Interviewer: One phenylalanine stands out on this target, close to its C-terminal end, where the last helix gives way to a short tail. The target is a Sigma-70 family RNA polymerase sigma factor, a type of protein that guides RNA polymerase to promoters. Here are the two chains.

Target: MGNKRMNISDFTKSEIEVLESECNFTPDENELFLLRAQNFTLEQSAERMNISSKTAYRINIKIKNKIRKVIFKSCP
Starting binder, a 92-residue minibinder: SEEEEEEEIERRIRIERRIIRVLRRLIRILRRKNSPGEEEIIEMYEEIVERLREREESGEIVDEIDFIFPLLLLKLVEYELNELEDEIDEAQ

In silico complex, binder last:
């Protein structure tokens, strides 16, 4: 079973630091991003953040869109 | 050492060439699929391929201090290719 989604835990520490500095995450986005980078599942992250799974899913989509935008804009 | 530096340069060239190969495959699959609304994505991938080819010709890969964005790009396009290939396999 392969991971079909972008998995933030696959990024190195340096990559995470660059994304954190460049993506302009909101506070909720930044909290979820860091939890995902620590390999918490979306459900575990939602529970820790005291938000619904649907809210965590929506925030995660915003995070992935910001990451794609920064990578495509910053790469040659 | 000089050997370690040469190996790193060769590694960086291989990574950017791999990005180009993955992007060309993405473009080919998207064009065959011919789905409405995907033209902008195809144009973006083509622009990235052209910029990477220019970097190789100019030697910017060799002079780059930080190679972090090409590494991020490779991870992104490989995941997008895997998603697209899985989507096609599931449709069959």
């Amino acid at each position: 079973m392969g991971n079909k989604r972008m998995n933030i835990s696959d990024f190195t520490k340096s990559e995470i630091e660059v994304l954190e500095s460049e993506c302009n995450f909101t506070p909720d986005e930044n909290e979820l991003f860091l939890l995902r980078a620590q390999n918490f599942t979306l459900e575990q992250s939602a529970e820790r953040m005291n938000i619904s799974s649907k809210t965590a899913y929506r925030i995660n989509i915003k995070i992935k869109n910001k990451i794609r935008k920064v990578i495509f804009k910053s790469c040659p | 050492s000089e050997e370690e530096e040469e190996e790193e340069i060769e590694r960086r060239i291989r990574i950017e060439r791999r990005i180009i190969r993955v992007l060309r495959r993405l473009i080919r699959i998207l064009r065959r699929k011919n789905s409405p609304g995907e033209e902008e994505i195809i144009e973006m991938y083509e622009e990235i391929v052209e910029r990477l080819r220019e970097r190789e010709e100019s030697g910017e890969i060799v002079d780059e201090i930080d190679f972090i964005f090409p590494l991020l790009l490779l991870k992104l396009v490989e995941y997008e290719l895997n998603e697209l290939e899985d989507e096609i396999d599931e449709a069959q």

Interviewer: That phenylalanine is F72. What surrounds it?

Designer: In the starting model, the binder's M44 and I48, both on helix 2, cover it. Helix 3 lies along the rest of the site: F69, P70 and L72 meet greasy and small target residues, while K75 and E80 pair with the target's E15 and R68. Every structure and every verdict on binding here is computed; none of it comes from an experiment.

Interviewer: Start with F69L on helix 3. How would its predicted affinity compare with that of the parent sequence?

Designer: Lower, by prediction, so F69 stays. In the parent sequence its ring packs against the target's V18, V70 and S74. The model can't place L69 reliably, so its new contacts are unknown. A plausible reason is that leucine, smaller and without a ring, fills this spot less well.

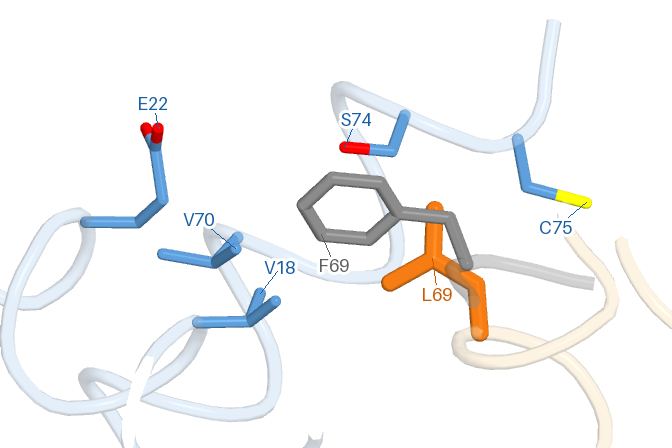
Close-up of F69L near target residues V18, E22, V70, S74 and C75, with the old side chain in gray, the new one in orange and the target in blue. These views use one predicted model apiece and draw its polar contacts as dashes; the text goes by what most predictions agree on, which may be fewer bonds.

Interviewer: Next, L72I, also on helix 3. Does it raise predicted binding?

Designer: It does, and by a wide margin in the predictions, so I72 joins the parent sequence. Yet the residue's own contacts don't change: leucine and isoleucine both pack on the target's F11, E15, L19 and I71. The differences lie elsewhere. The binder's R51 gains an H-bond to the backbone of F72, L76 reaches K64, and Y79 reaches N7. Those gains may contribute, but the contacts don't show why moving one methyl group would matter so much.

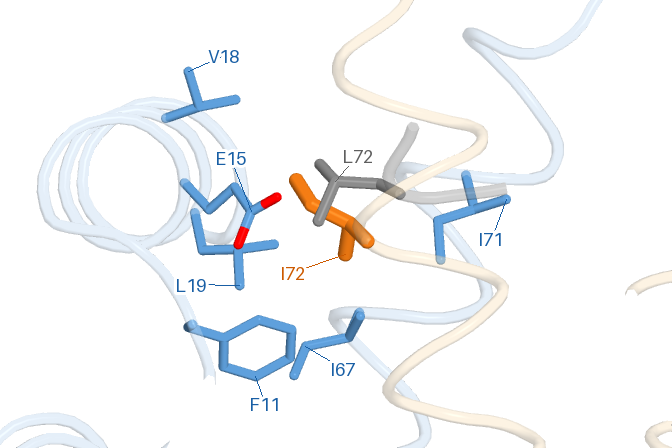
Close-up of L72I beside target residues F11, E15, V18, L19, I67 and I71.

Interviewer: Now two substitutions together on helix 2: Y45D and R51W. Is the pair a favourable change for predicted binding?

Designer: No, it is strongly unfavourable in the predictions, and neither is kept. In the parent sequence, Y45 packs on the target's R68 and H-bonds to it. R51 H-bonds to the backbone of F72 and C75 and packs on F72 and P76. Neither new side chain gets a trustworthy position in the model. The pair removes a tyrosine and an arginine that were both well engaged, which may be the cause, but this variant can't say which loss counts for more.

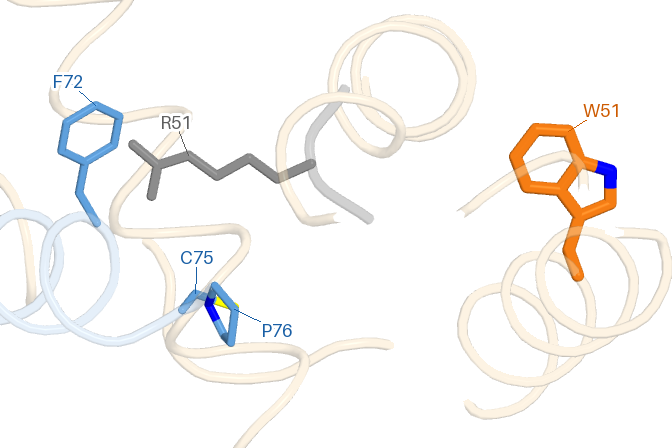
Close-up of R51W, laid onto the earlier design's pose, with target residues F72, C75 and P76.

Interviewer: Back to position 69, this time with F69Y. Would you class it as affinity-enhancing, affinity-reducing or neutral?

Designer: Affinity-enhancing, as predicted, and Y69 is carried forward. The ring still packs on V18, V70 and S74, and now also touches E22 and C75. It adds an H-bond to the target's E22 as well. Elsewhere, R55 gains an H-bond to the backbone of P76, and V62 packs on that same proline. The likely benefit is that tyrosine keeps the aromatic ring while its hydroxyl gives E22 a polar partner.

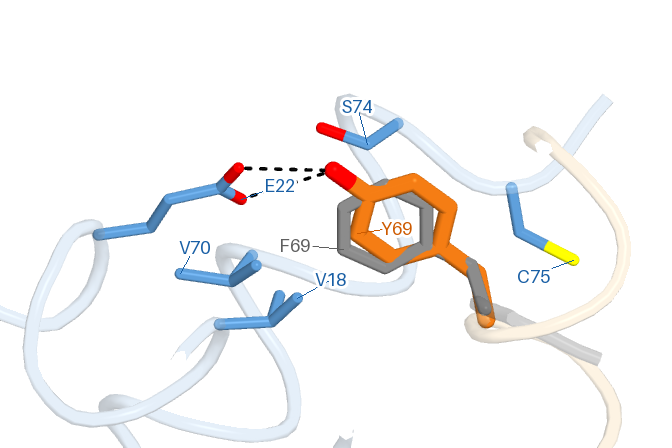
Close-up of F69Y with target residues V18, E22, V70, S74 and C75.

Interviewer: Another pair, both on helix 3: Y79W and D89Q. Up, down or flat?

Designer: Up, according to the predictions, and both W79 and Q89 enter the parent sequence. Y79 packed on the target's N7, I8 and R36 and H-bonded to R36. W79 gives up that H-bond and the N7 contact, but packs on I8, F11, F33, R36 and I63. The larger aromatic surface among mostly greasy neighbours is a reasonable explanation. Position 89 has no steady contact with the target before or after, so tryptophan looks the likelier source, though the two were never separated.

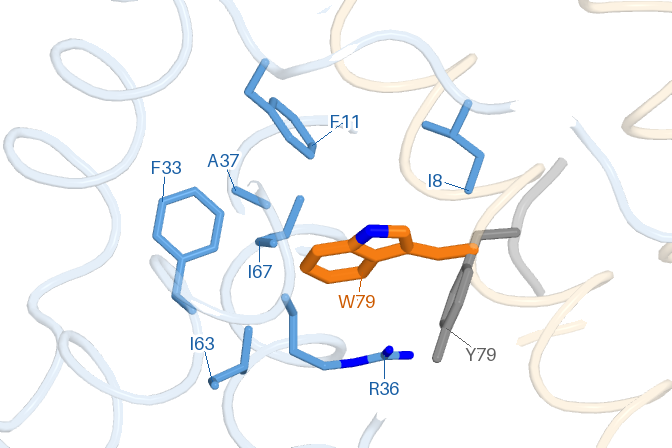
Close-up of Y79W with target residues I8, F11, F33, R36, A37, I63 and I67.

Interviewer: Briefly, D66Q, near the start of helix 3, and predicted binding?

Designer: No real effect is predicted, and D66 stays. The aspartate only grazes the target's P76, and glutamine does little more, brushing S74 and P76. The binder's N82 loses its packing on M6. With so little contact at position 66 to begin with, a flat result is unsurprising.

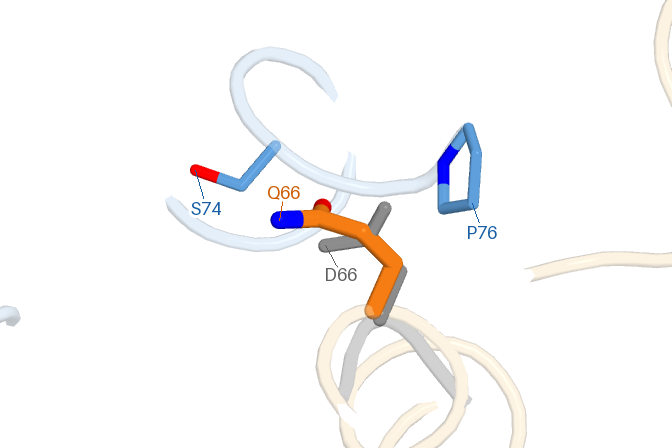
Close-up of D66Q with target residues S74 and P76.

Interviewer: Further along helix 3, take E83W. How would its predicted affinity compare?

Designer: Lower than that of the parent sequence, by prediction, so E83 remains. The glutamate forms salt bridges with the target's R36 and K64 and an H-bond to N60. Tryptophan has only glancing contact with R36 and L42. N82 also loses its contacts with M6, and D86 its salt bridge with R5. The probable problem is that a neutral side chain replaces a negative charge that faced two positive ones.

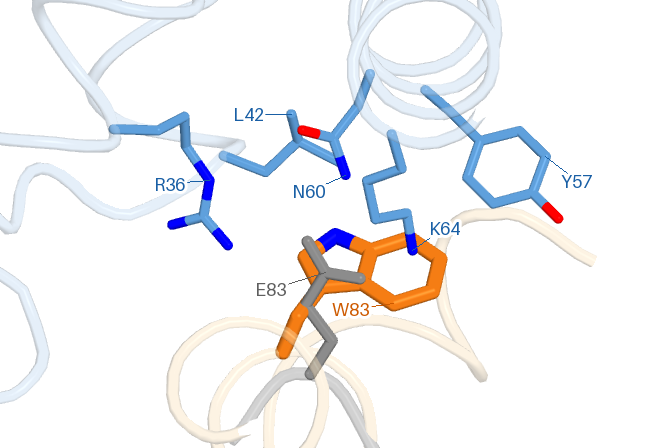
Close-up of E83W with target residues R36, L42, Y57, N60 and K64.

Interviewer: I48Q puts a polar side chain on helix 2 next to F72. Does it raise predicted binding?

Designer: It doesn't; predicted binding is flat, and I48 stays. Isoleucine packs on F72, whereas glutamine makes only light contact with I71, F72 and C75. R51 also loses its packing on F72 and its H-bond to that residue's backbone, and Y69 lets go of I71. Those losses would suggest a cost, so the contacts don't explain the tie.

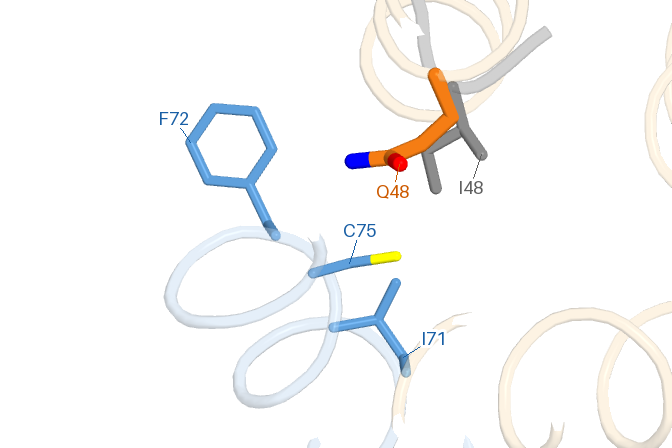
Close-up of I48Q with target residues I71, F72 and C75.

Interviewer: And E78R, a charge reversal on helix 3? Is it favourable for predicted binding?

Designer: Neutral, in the predictions, and E78 is retained. The glutamate packs on the target's M6, while the arginine has no lasting contact with the target. Since E78 has no charged partner on the target, reversing its charge breaks no salt bridge, which may be why little changes.

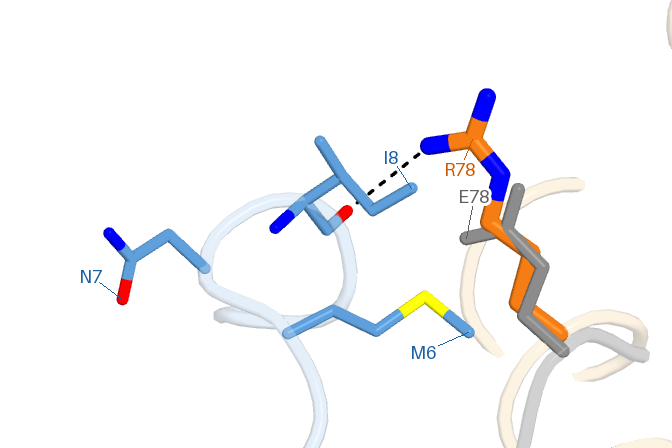
Close-up of E78R with target residues M6, N7 and I8.

Interviewer: Then a double variant, R55I on helix 2 with E80A on helix 3. Enhancing, reducing or neutral?

Designer: Affinity-reducing, and heavily so in the predictions; both original residues stay. R55 H-bonds to the backbone of P76 and packs on it; isoleucine keeps only the packing. E80 packs on the target's K64 and forms a salt bridge with R68; alanine reaches neither. Other contacts shift both ways: I72 gains F11, for example, while K75 loses its packing on E15. Losing two charged side chains together may be the trouble, but the blame can't be divided from this variant.

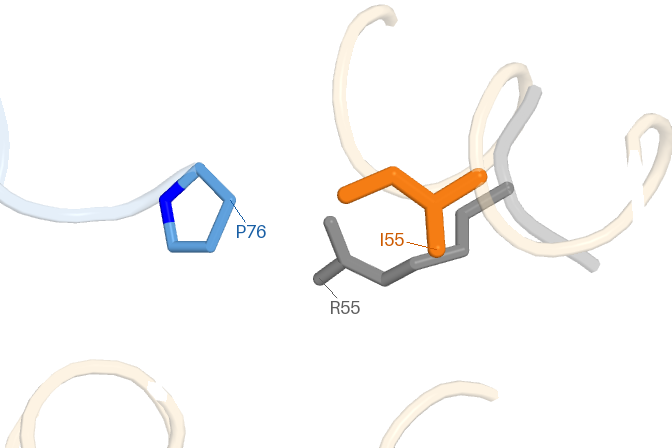
Close-up of R55I beside target residue P76.

Interviewer: L76V trims a greasy side chain on helix 3. Up, down or flat?

Designer: Down, by prediction, so L76 is kept. Leucine packs on I67 and R68. Valine touches F11, I67 and I71 but loses R68. Elsewhere, V62 leaves P76, I68 leaves V18 and Y69 leaves V70. Valine's shorter side chain probably fills this place less well, even though it finds greasy neighbours.

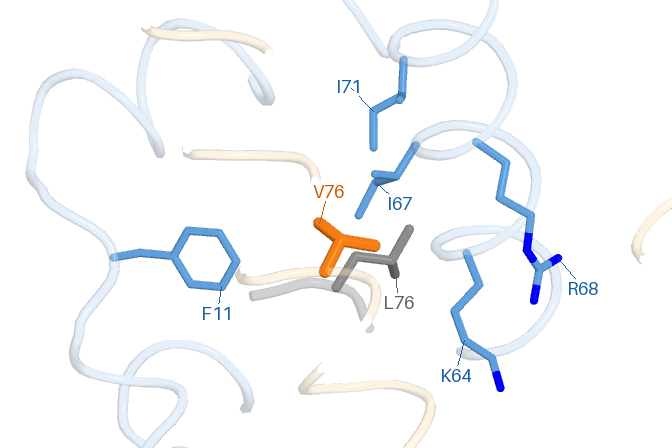
Close-up of L76V with target residues F11, K64, I67, R68 and I71.

Interviewer: Briefly, K75D, and predicted binding?

Designer: No clear effect in the predictions, and K75 stays. That is surprising. The lysine H-bonds to the backbone of D10, packs on D10, F11 and E15, and forms a salt bridge with E15. Aspartate still packs on D10 and F11, but sets a negative charge near E15's own. N82 and D86 also lose polar contacts with M6 and R5. The contacts point to a penalty that the prediction doesn't show.

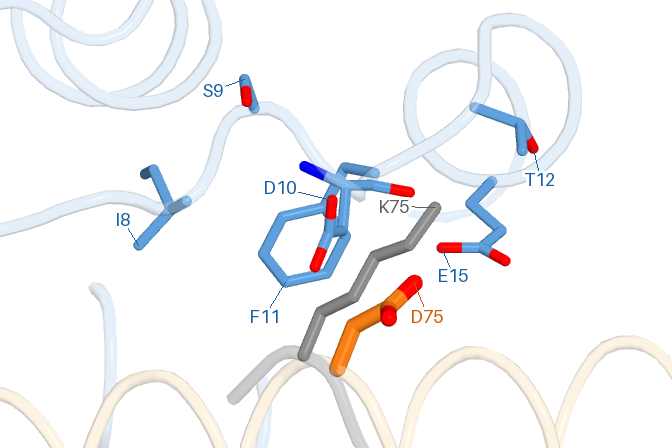
Close-up of K75D with target residues I8, S9, D10, F11, T12 and E15.

Interviewer: Position 78 again, now with a greasy side chain: E78M. How does its predicted affinity compare?

Designer: Roughly unchanged, the predictions say, so E78 stays. Methionine packs on the target's I8 instead of M6. Meanwhile, L76 loses R68 and W79 loses I8. One greasy contact has replaced another, with small losses nearby, which may roughly cancel out.

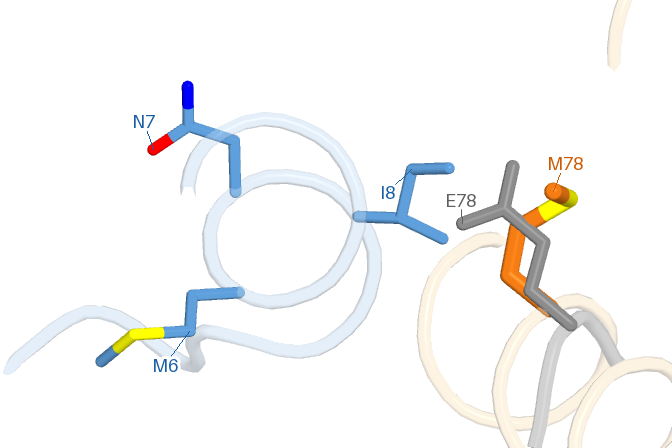
Close-up of E78M with target residues M6, N7 and I8.

Interviewer: E83Y offers an aromatic ring that can also H-bond. Does it raise predicted binding?

Designer: It doesn't; it lowers it, as modelled, and E83 remains. The salt bridges to R36 and K64 and the H-bond to N60 all disappear, leaving a faint touch on the target's Y57. L76 also loses I67 and R68, and Y69 loses I71. As with tryptophan here, the missing negative charge is the likeliest reason.

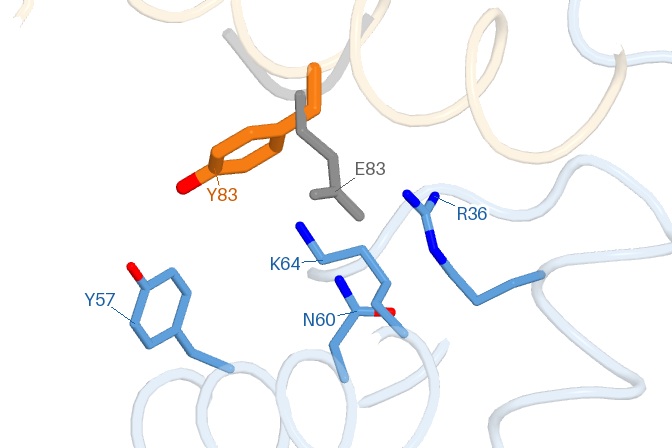
Close-up of E83Y with target residues R36, Y57, N60 and K64.

Interviewer: Q89V, towards the end of helix 3: is that favourable for predicted binding?

Designer: Neutral, by prediction, and Q89 stays. Neither side chain has a steady contact with the target, so there is little at this position for the swap to disturb.

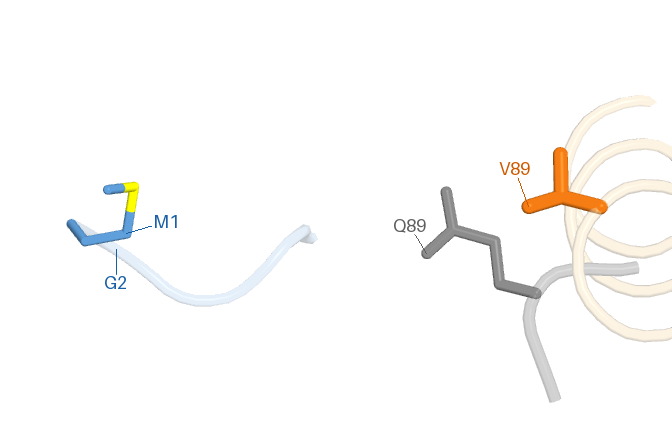
Close-up of Q89V, with target residues M1 and G2 the nearest drawn.

Interviewer: What about E83D, which shortens the side chain but keeps its charge? Enhancing, reducing or neutral?

Designer: Neutral, in the predictions, so the parent sequence keeps E83. Aspartate holds on to the salt bridges with R36 and K64 and the H-bond to N60. Keeping the negative charge seems to be enough, even on a shorter side chain.

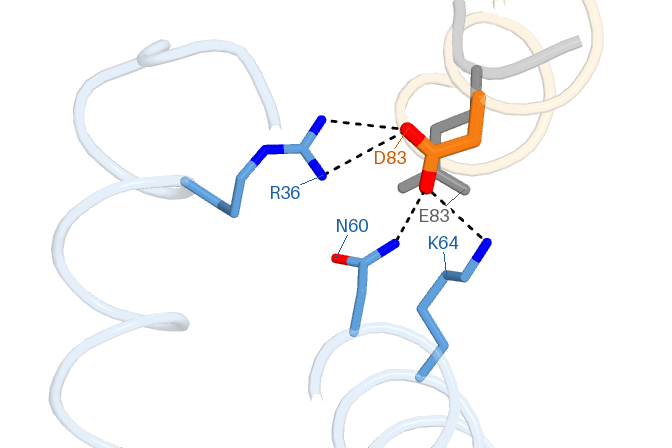
Close-up of E83D with target residues R36, N60 and K64.

Interviewer: Y45F on helix 2 removes a single hydroxyl. Up, down or flat?

Designer: Down, and by a large step in the predictions; Y45 stays. The tyrosine packs on the target's R68 and H-bonds to it. Phenylalanine does neither and packs on F72 instead. R55 also loses its H-bond to the backbone of P76, V62 leaves P76, and Y69 leaves V70. The lost hydroxyl, and with it the polar link to R68, is the natural suspect.

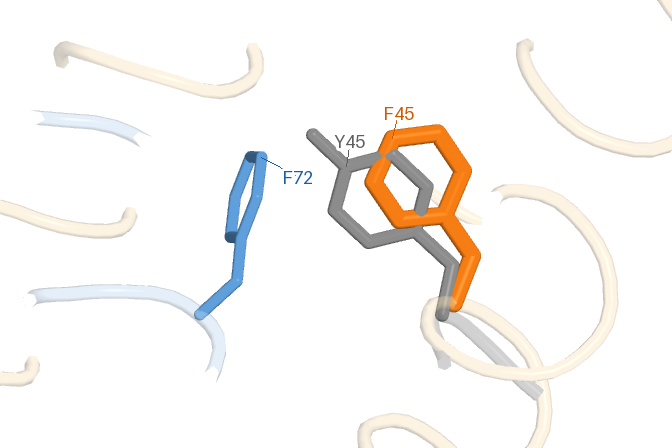
Close-up of Y45F, with the old binder laid onto the new pose, beside target residue F72.

Interviewer: Briefly, E80L, on its own this time, and predicted binding?

Designer: No meaningful effect is predicted, and E80 is kept. The salt bridge with R68 goes, but leucine still packs on K64 and adds I67. I48 gains I71 and C75, and L76 gains F33. Against that, R51 and R55 lose H-bonds to the backbone of F72 and P76. The new greasy contacts may offset the lost polar ones. So the salt bridge looks dispensable when leucine replaces the glutamate, though that doesn't prove alanine harmless.

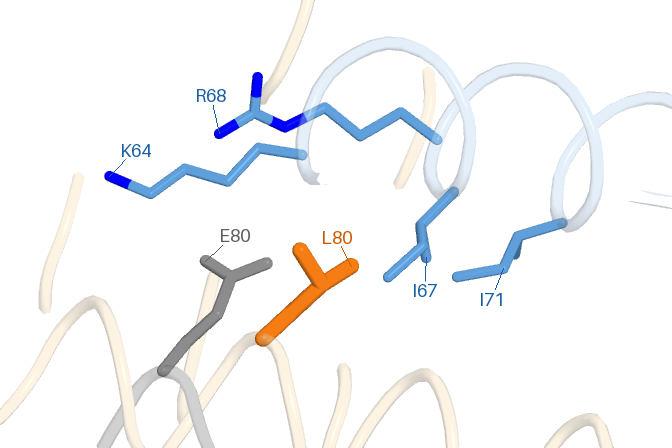
Close-up of E80L with target residues K64, I67, R68 and I71.

Interviewer: And E47R on helix 2: how would its predicted affinity compare?

Designer: About the same as the parent sequence's, by prediction, so E47 stays. Glutamate packs on F72; arginine has no steady contact. Y45 picks up F72 and R51 picks up P76, while R51 loses its H-bond to F72's backbone and its packing there. Neighbours taking over some of the contact could explain the balance.

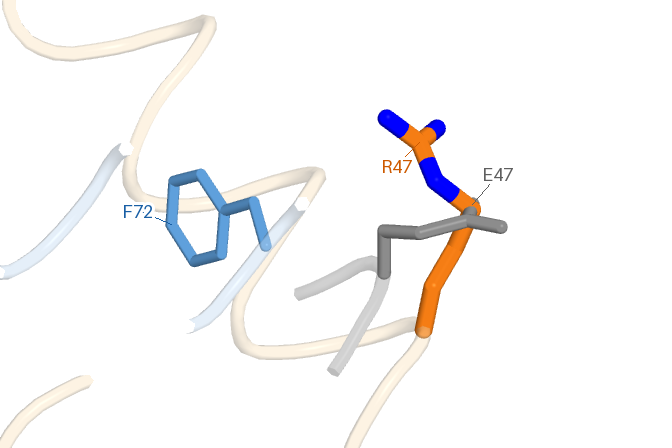
Close-up of E47R beside target residue F72.

Interviewer: That completes the edits. Which design comes out on top?

Designer: The parent sequence as it now stands, carrying L72I, F69Y, Y79W and D89Q. It is predicted to bind far better than the starting design, and its modelled interface is a confident one.

Final binder: SEEEEEEEIERRIRIERRIIRVLRRLIRILRRKNSPGEEEIIEMYEEIVERLREREESGEIVDEIDFIYPLILLKLVEWELNELEDEIQEAQ

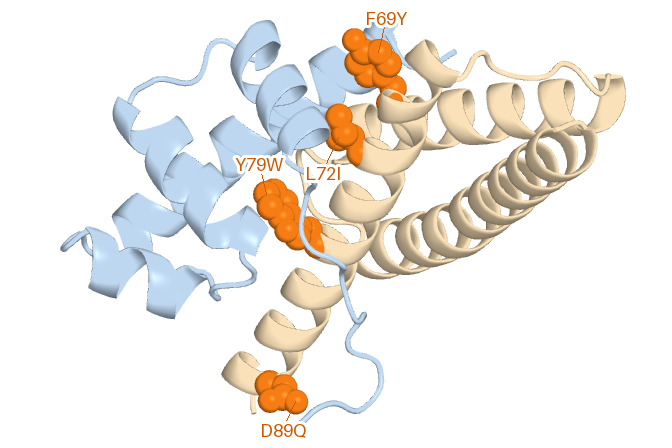
The whole final complex, with the target in pale blue, the binder in pale orange and the side chains that differ from the start as orange spheres.

Interviewer: So what does this target want from a binder?

Designer: The predictions favor an aromatic ring at 69, best as tyrosine, which can also H-bond to E22. They favor isoleucine at 72 and leucine at 76, against the target's greasy helical surfaces. Tryptophan at 79 looks good among I8, F11, F33 and I63, with the reservation that it arrived alongside D89Q.

Interviewer: And the polar positions?

Designer: Position 83 needs a negative charge for R36 and K64: aspartate is predicted to match glutamate, while tryptophan and tyrosine fall short. Position 45 needs tyrosine, hydroxyl included, to hold R68. Keeping R51 and R55 near the C-terminal tail is prudent, but each was replaced only alongside another residue, so their separate worth is unsettled.

Interviewer: Where is there freedom, and what should a designer avoid?

Designer: Positions 47, 48, 66, 75, 78 and 89 each accepted the changes tried with little predicted cost, and 80 accepted leucine. Avoid shrinking 69 or 76, removing the charge at 83, or stripping the hydroxyl from 45. And don't judge by contacts alone: K75D loses a salt bridge at no predicted cost, while L72I gains greatly with its own contacts unchanged.